Minibinder variants against LYR motif-containing protein 5

A phenylalanine stands out from a helix of LYR motif-containing protein 5 from Sordariomycetidae, with an arginine one turn before it and a glutamate one turn after. The 94-residue minibinder described here lies against this helix. All structures and binding outcomes are computational estimates, and none has been measured.

Target sequence: MPPQPNPELRRQVIAIYKQLLYLGREYPQGYDYFRPRLHRAFMANANLTDESAIKQGIARAQFVQKEIEALYYLKRYRTLRKRYDAGA

Starting binder sequence: QAYNSGGDFGLFVANLSNVLGVPERDFGSPRAVRAIRRALEESPELRRLFRAAARARLVFVRTLEGPEYAVFKRDALRFFRRLLRAIDEIDAAQ

In silico complex, binder last:
């Protein structure tokens, strides 16, 4: 019998997928670009049974989350700078 | 290319490249961090966000194995290590 992923790993996969779905709504290339790619990556991870491979997929998703958050704030910061500079 | 598939992490660099005006090939050099430094100096929240991104990436990148990751691993380590150093320098000065 192949080993089953432990319930904690399964919860982490679902949680990061939901977080990325939410974050993708403002992705620079658009949600219609982001969501199918996220779905494909989630389904590829869902087919895995090796815990090491699952953990690696979670780690990849986690740094993608952090990078998107940083990118969004940087874009917002630059928008505020443009508005301030134009209004000054 | 999807950011969470491992093969598509270059899209973050491409997006950041467009925002900063720094060519993607320069992300392994000090130029990329220099281009963002003023924003880091002016925004404590941006420092917090980029520190979190860098820490998460460095944890993951150190575990990557195989020659298909060699160039990516080298450039990612250089960029994020330099980024963390710059953030630490700015925090210490403020």

In the starting design, binder helix 3 covers that phenylalanine, Phe63, and runs along the target helix to Leu74. Helix 2 meets target Tyr77 and Arg81, while helix 1 reaches the target loop at Pro28 and Gln29. Every substitution is in the binder, and each variant is built on and compared with the baseline, meaning the best design so far.

Variant 1. Asp8Ile with Phe80Tyr is predicted to bind better than the starting design. Asp8 has no stable partner, whereas isoleucine rests against target Phe34 and Leu38. Phe80 only grazes target Glu67, and the added hydroxyl of tyrosine forms a hydrogen bond to it. Either the nonpolar packing or the new bond could account for the gain. Both substitutions enter the baseline.

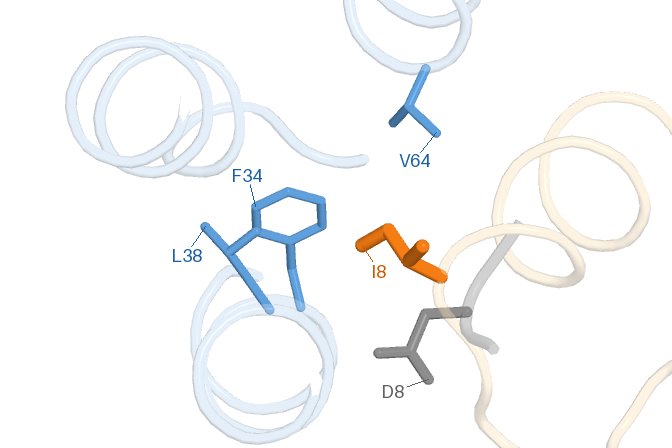
Asp8Ile with target Phe34, Leu38 and Val64, the old binder laid onto the new pose, showing the old side chain in gray, the new one in orange and target residues in blue. Each close-up shows one of several predicted models, with close polar atoms joined by dashes; the text counts only contacts that most of the models share.

Variant 2. With Phe9Leu and Phe12Gly, predicted binding is weaker. Leu9 keeps the contact with target Arg60 and adds Phe63. Gly12, however, has no side chain to replace the ring that lay against target Glu67, and binder Ile8 loses target Phe34 and Leu38. Glycine also tends to loosen helices, making it the likelier cause, though the two substitutions are not separated.

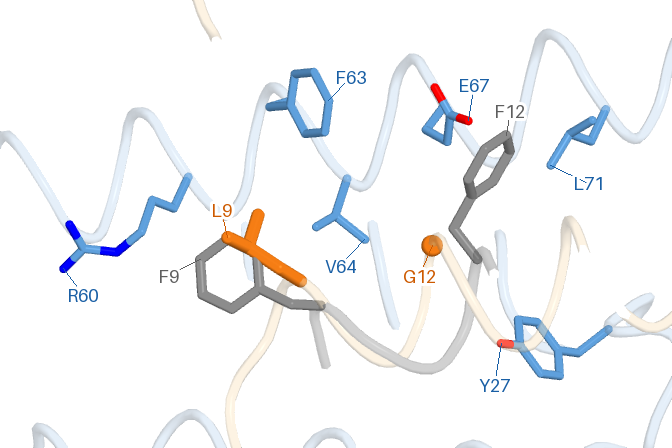
Phe9Leu and Phe12Gly with target Arg60, Phe63, Val64, Glu67 and Leu71.

Variant 3. Phe50Ile plus Phe60Leu is predicted to be strongly deleterious. In the baseline, binder Phe50 covers target Ala70 and Leu74, and binder Phe60 lies against target Arg60 and Phe63. The variant cannot be placed reliably on the target, so its contacts are unknown. Smaller aliphatic side chains may fail to fill the space these helix 3 rings occupy.

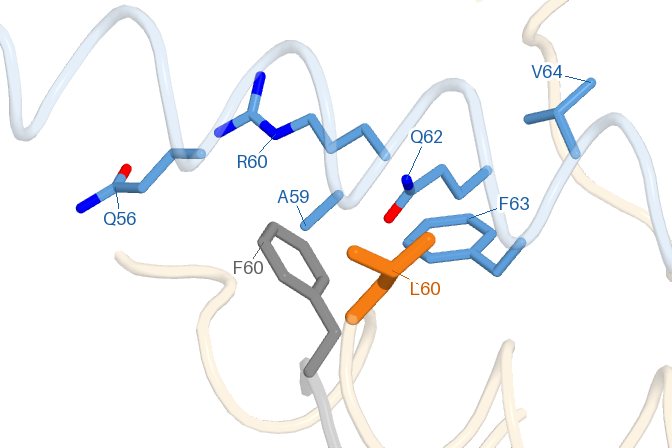
Phe60Leu, laid onto the earlier design's pose, with target Ala59, Arg60 and Phe63.

Variant 4. Asn15Val makes the modelled interaction much stronger. Asparagine hydrogen-bonds to target Tyr27 and Gln29 and touches Leu71. Valine gives up those bonds and nestles among target Tyr27, Ile68, Leu71 and Tyr72. This aromatic and aliphatic pocket plausibly gains more from a compact nonpolar occupant than from polar bonds at its rim. Binder Ile8 also shifts from target Phe34 and Leu38 toward Arg60. Val15 joins the baseline.

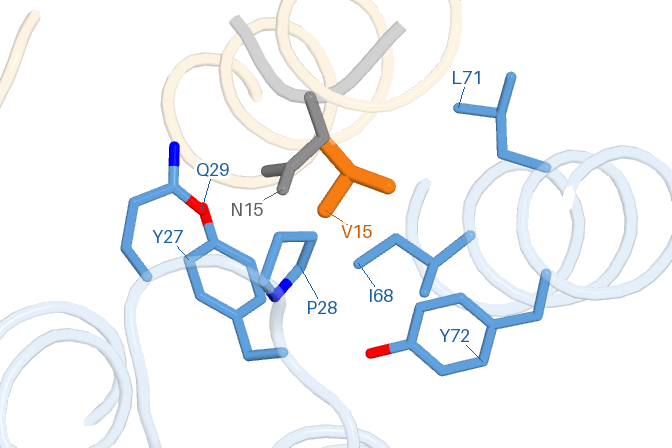
Asn15Val with target Tyr27, Gln29, Ile68, Leu71 and Tyr72.

Variant 5. The combination of Phe9Leu and Val15Arg is predicted to bind far worse. Leu9 retains target Arg60 and Phe63 but no longer reaches Val64. Arg15 keeps part of the valine's pocket, loses target Tyr72 and brings its positive charge close to target Lys75. Repulsion and poorer packing may both contribute.

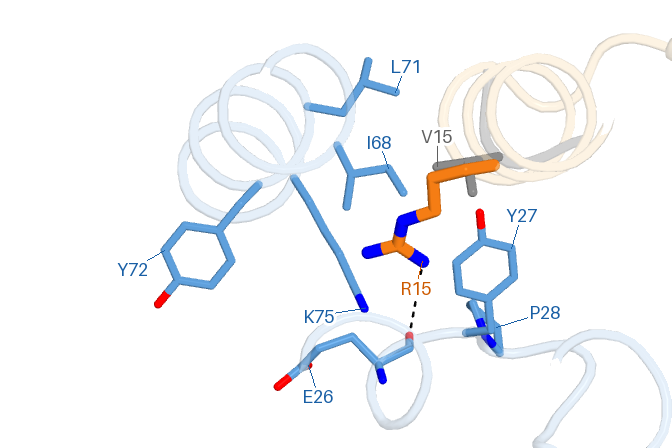
Val15Arg with target Tyr27, Ile68, Leu71, Tyr72 and Lys75.

Variant 6. Ile8Leu with Tyr69Asp is predicted to be neutral. Leu8 stays on target Ala41 and Phe42, exchanging Arg60 and Val64 for Ala61. Binder Tyr69 both packs against and hydrogen-bonds to target Arg60, and aspartate replaces this with a salt bridge. These look like even trades, although opposing effects could also cancel. The baseline is unchanged.

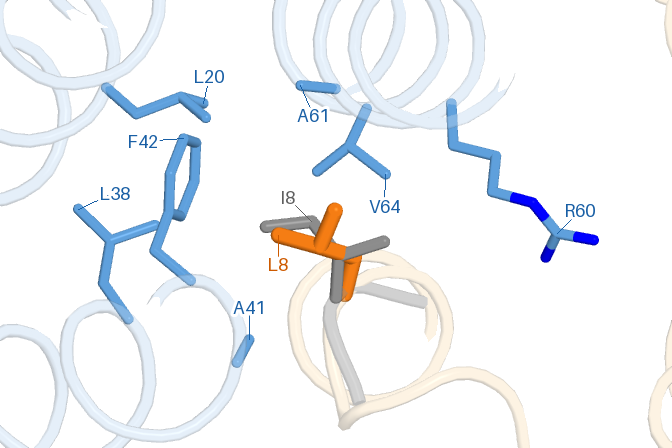
Ile8Leu with target Ala41, Phe42, Arg60, Ala61 and Val64.

Variant 7. Tyr80Asn weakens predicted binding. Tyrosine extends from helix 4 to touch target Phe63 and Glu67 and to hydrogen-bond with the latter, while asparagine makes no lasting contact. An amide can donate a hydrogen bond too, but this one appears too short to span the gap, and it lacks the ring's packing surface.

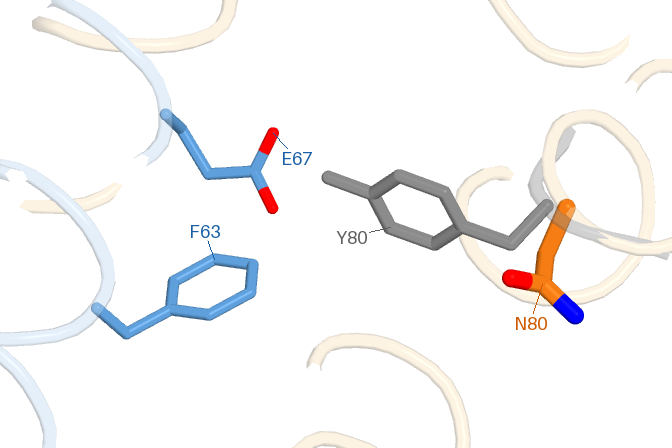
Tyr80Asn with target Phe63 and Glu67.

Variant 8. With Leu11Asp, the modelled interaction gets much weaker. Leucine sits against target Phe34, Arg37 and Leu38, with a backbone hydrogen bond to Tyr27. Aspartate instead touches and hydrogen-bonds to target Tyr33, and binder Phe9 and Phe12 both slip off target Phe63. The new bond apparently cannot repay the loss of a hydrophobic anchor for helix 1.

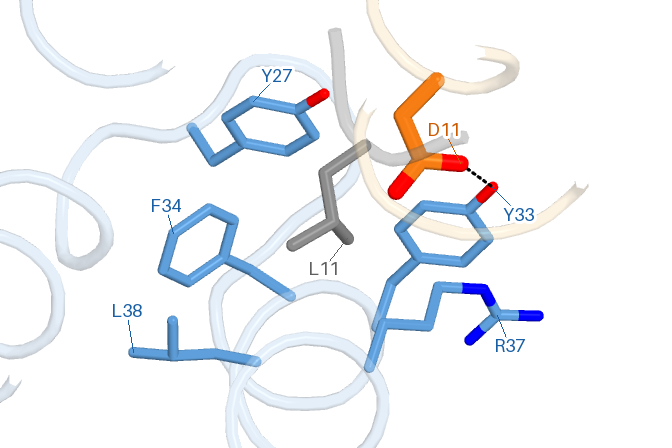
Leu11Asp with target Tyr27, Tyr33, Phe34, Arg37 and Leu38.

Variant 9. Glu42Arg and Phe72Tyr together give far weaker predicted binding. Glu42 forms a hydrogen bond with target Tyr77 and a salt bridge with Arg81. Arginine finds a different salt bridge, to target Asp85, but puts like charge beside Arg81. Meanwhile Tyr72 only skims target Phe63, against which the original phenylalanine packs. Charge reversal is a plausible cause, but the loosened aromatic contact may share the blame.

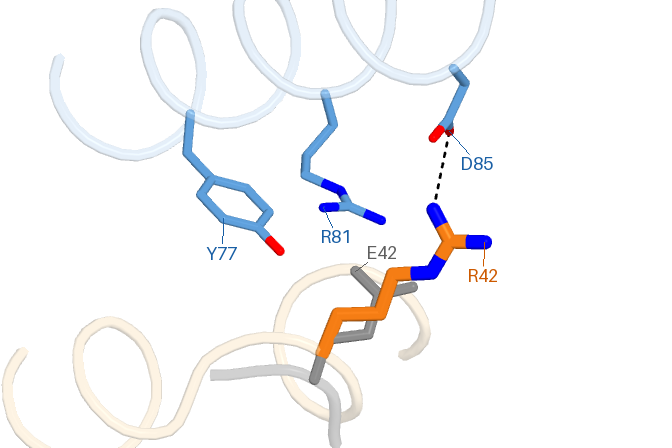
Glu42Arg with target Tyr77, Arg81 and Asp85.

Variant 10. Ile8Met paired with Phe72Val is predicted to be highly deleterious. Methionine occupies much the same nonpolar patch as isoleucine, adding target Leu38 and Ala61 while leaving Arg60. Val72 falls short of target Phe63, and binder Phe9 loses target Arg60, Phe63 and Val64. This pattern suggests that binder Phe72 supports a cluster of rings around Phe63, although methionine could also disturb its neighbour Phe9.

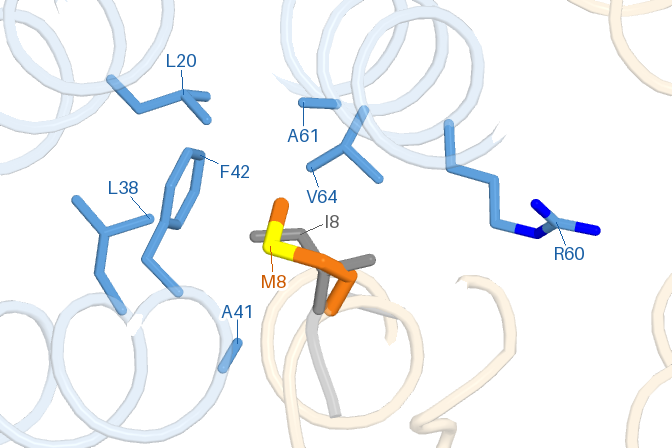
Ile8Met with target Leu38, Ala41, Phe42, Ala61 and Val64.

Variant 11. A binder carrying Val15Arg and Leu46Tyr is predicted to bind much worse. The substitutions replace the valine in the pocket by target Tyr27 and the leucine lying against target Tyr73 and Tyr77. No dependable model of the complex emerges, so crowding by the larger side chains is only a guess. Both variants containing Arg15 fare badly, but neither tests it alone.

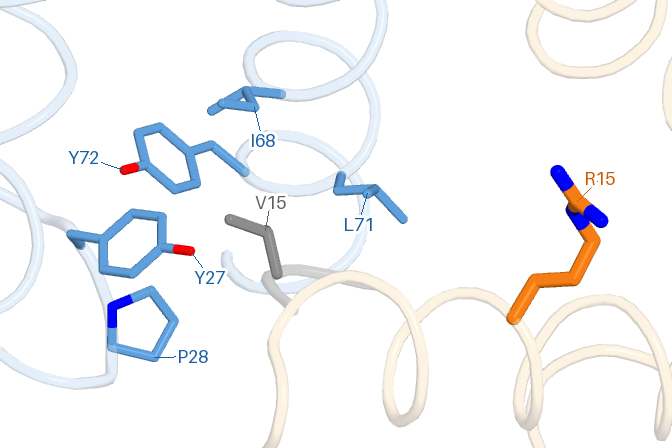
Val15Arg, overlaid on the earlier design's pose, with target Tyr27, Pro28, Ile68, Leu71 and Tyr72.

Variant 12. Ala35Leu with Ala39Arg greatly weakens the modelled interaction. In the baseline, Ala35 makes a backbone hydrogen bond to target Arg78, and Ala39 touches target Tyr77. The variant's placement is too uncertain to read contacts from. Helix 2 may approach too closely here to accept bulk, and another arginine would face an already positive stretch of the target.

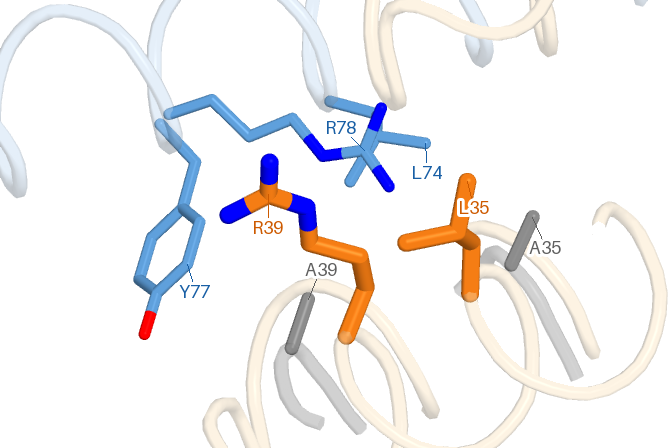
Ala35Leu and Ala39Arg, laid onto the earlier design's pose, with target Leu74, Tyr77 and Arg78.

Variant 13. Ile8Tyr and Tyr69Trp leave predicted binding about the same. Tyr8 keeps target Ala41 and Val64 and reaches Leu20, Leu38 and Ala61 in place of Phe42 and Arg60. Trp69 still lies against target Arg60 but without the hydrogen bond, and binder Val15 loses target Ile68 and Leu71. The patch facing position 8 seems roomy enough for a ring. Neither substitution is kept.

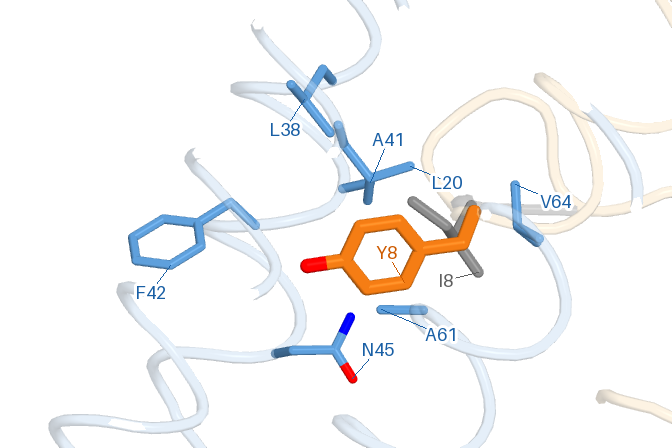
Ile8Tyr with target Leu20, Leu38, Ala41, Phe42, Ala61 and Val64.

Variant 14. Val15Asn with Ala53Arg is predicted to be beneficial. The restored asparagine touches target Tyr27, Pro28 and Leu71 and makes a backbone hydrogen bond to Tyr27, giving up Ile68 and Tyr72. Where Ala53 hardly reaches target Glu67, arginine lies across Ala70 and hydrogen-bonds to the backbone of Lys66. This design differs from variant 1 only by Ala53Arg and is predicted to bind much better than it, so the arginine earns credit. Whether the return to asparagine helps is unresolved. Both substitutions pass into the baseline.

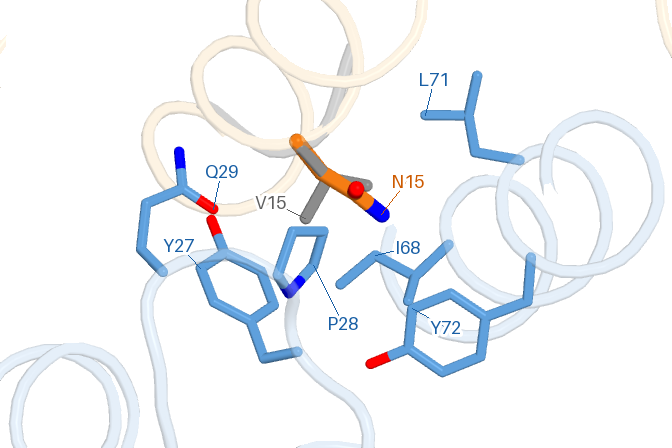
Val15Asn with target Tyr27, Pro28, Ile68, Leu71 and Tyr72.

Variant 15. With Phe9Gln and Asn15Ile, predicted binding is much weaker. Phe9 covers target Arg60, Phe63 and Val64, while glutamine merely brushes Arg60 and Val64. Ile15 contacts target Tyr27 and Ile68, but backbone hydrogen bonds linking binder positions 11, 14 and 15 to the target loop disappear. The similar valine does well at position 15 in variant 4, which casts suspicion on losing the Phe9 ring without clearing isoleucine.

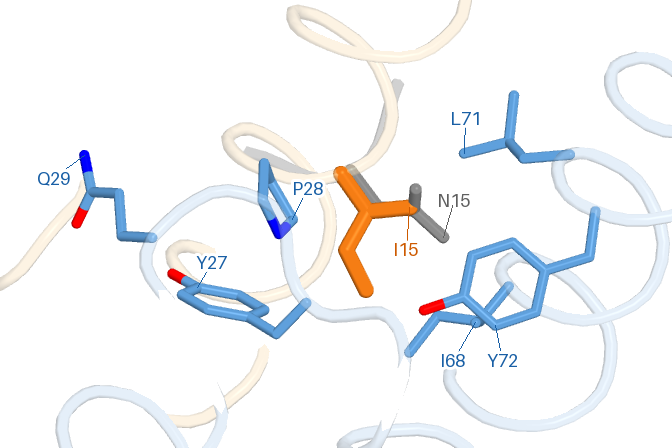
Asn15Ile with target Tyr27, Pro28, Gln29, Ile68 and Leu71.

Variant 16. Leu16Asn plus Glu42Gln is predicted to bind far worse. Asn16 still touches target Leu71, though a polar amide is a poorer match for it than leucine. Gln42 has nearly the shape of glutamate without the charge, and it loses both the salt bridge to target Arg81 and the hydrogen bond to Tyr77. Together with variant 9, this suggests that an acid matters here, although each case includes a second substitution.

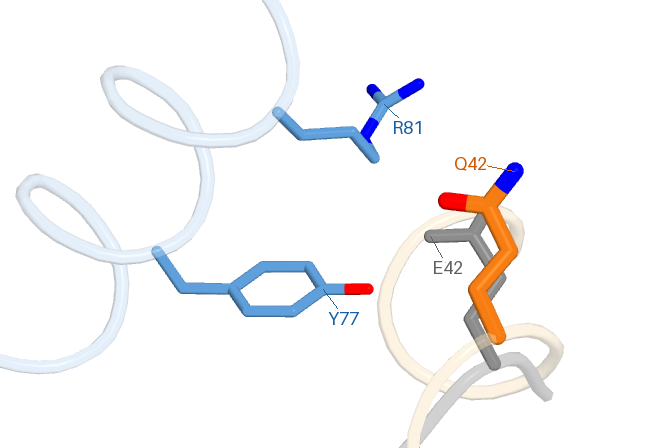
Glu42Gln with target Tyr77 and Arg81.

Variant 17. Leu20Gln is predicted to be strongly deleterious. Leucine makes only glancing contact with target Leu74 and Arg78, and glutamine only with Arg78, so direct contacts do not explain an effect this large. Binder Val19 loses target Lys75 and binder Phe50 loses target Ala70, hinting that a polar side chain here disturbs the binder's own packing.

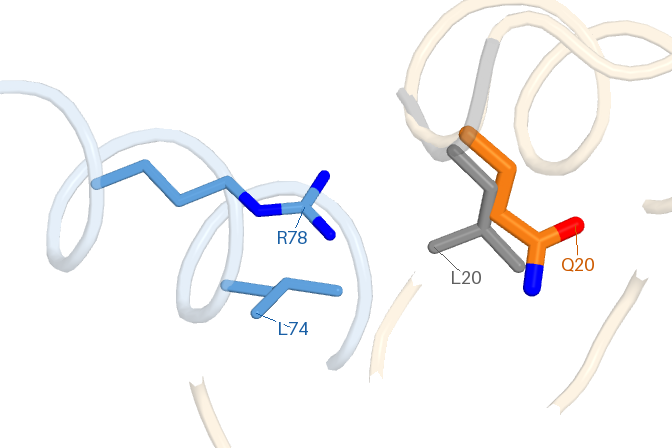
Leu20Gln with target Leu74 and Arg78.

Variant 18. Asn15Leu with Leu20Gly leaves the modelled interaction essentially unchanged. Leu15 trades the backbone hydrogen bond to target Tyr27 for added packing against Ile68 and Tyr72, while Gly20 remains at the fringe of target Arg78. A gain at position 15 may offset a loss at 20, or removing the leucine side chain may cost less than inserting a polar one. The baseline stays as it is.

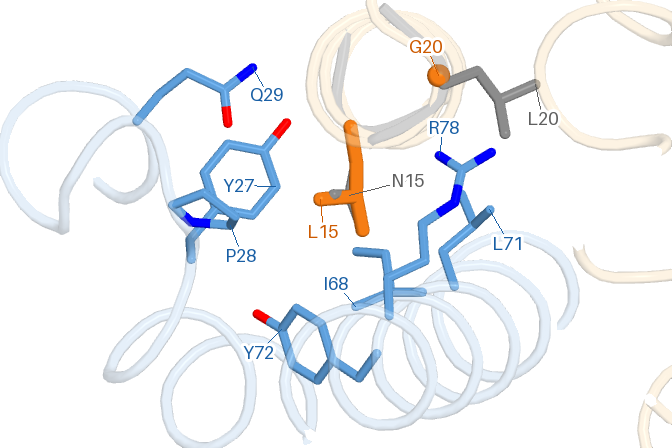
Asn15Leu and Leu20Gly with target Tyr27, Pro28, Ile68, Leu71, Tyr72 and Arg78.

Variant 19. For Ala14His with Arg57Met, predicted binding is weaker. Alanine offers only a backbone hydrogen bond to target Gln29, whereas histidine touches Tyr27, Gln29 and Tyr33 and hydrogen-bonds to both tyrosines. Met57 preserves the packing against target Phe63 and Glu67 but cannot form the salt bridge to Glu67. Binder Phe9 and Phe12 also lose target Phe63. These losses appear to outweigh anything histidine adds.

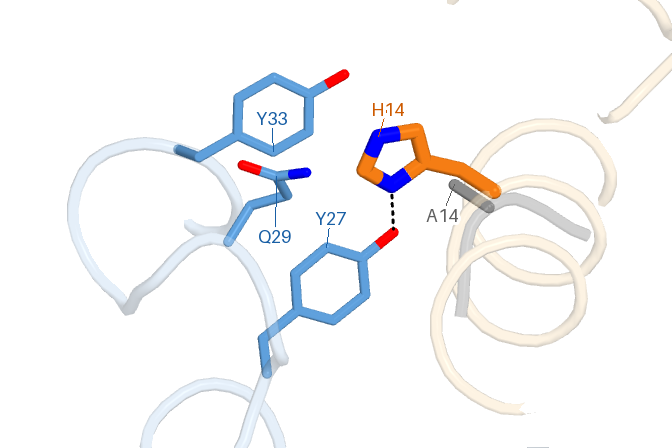
Ala14His with target Tyr27, Gln29 and Tyr33.

The best design overall is variant 14, which differs from the start by Asp8Ile, Ala53Arg and Phe80Tyr. It is predicted to bind far better than the starting design, and its interface is modelled with confidence.

Final binder sequence: QAYNSGGIFGLFVANLSNVLGVPERDFGSPRAVRAIRRALEESPELRRLFRARARARLVFVRTLEGPEYAVFKRDALRFYRRLLRAIDEIDAAQ

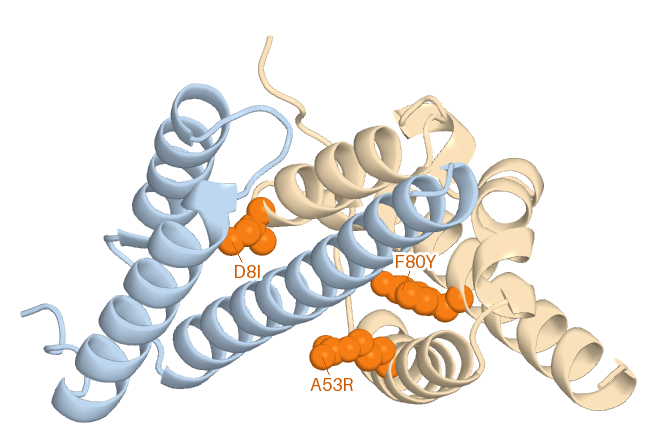
The whole final complex, with the target in pale blue, the binder in pale orange and the side chains that differ from the start as orange spheres.

The predictions favor a binder that surrounds target Phe63 with aromatic side chains, here binder Phe9, Phe12, Phe60, Phe72 and Tyr80. Beside this cluster they favor long side chains with polar tips: Tyr80 and Arg57 for target Glu67, and Arg53 for the backbone of target Lys66. Further along, binder Leu46 and Phe50 cover target Leu74, and an acidic Glu42 complements target Tyr77 and Arg81. On helix 1, a hydrophobic Leu11 suits target Phe34 and Leu38. The evidence is most direct for Leu11, Arg53 and Tyr80, since the others change only in pairs.

There appears to be more freedom at binder position 8, where isoleucine, leucine and tyrosine all occur in comparable designs, and at position 69, where aromatic and acidic side chains both engage target Arg60. Position 15 is best kept uncharged: valine beats asparagine in the only direct comparison, although the best design has asparagine. The predictions disfavor aspartate at 11, glutamine at 20 and a short side chain at 80. Less certainly, they argue against glycine at 12, added bulk at 35 and 39, and positive charge next to target Lys75 or Arg81.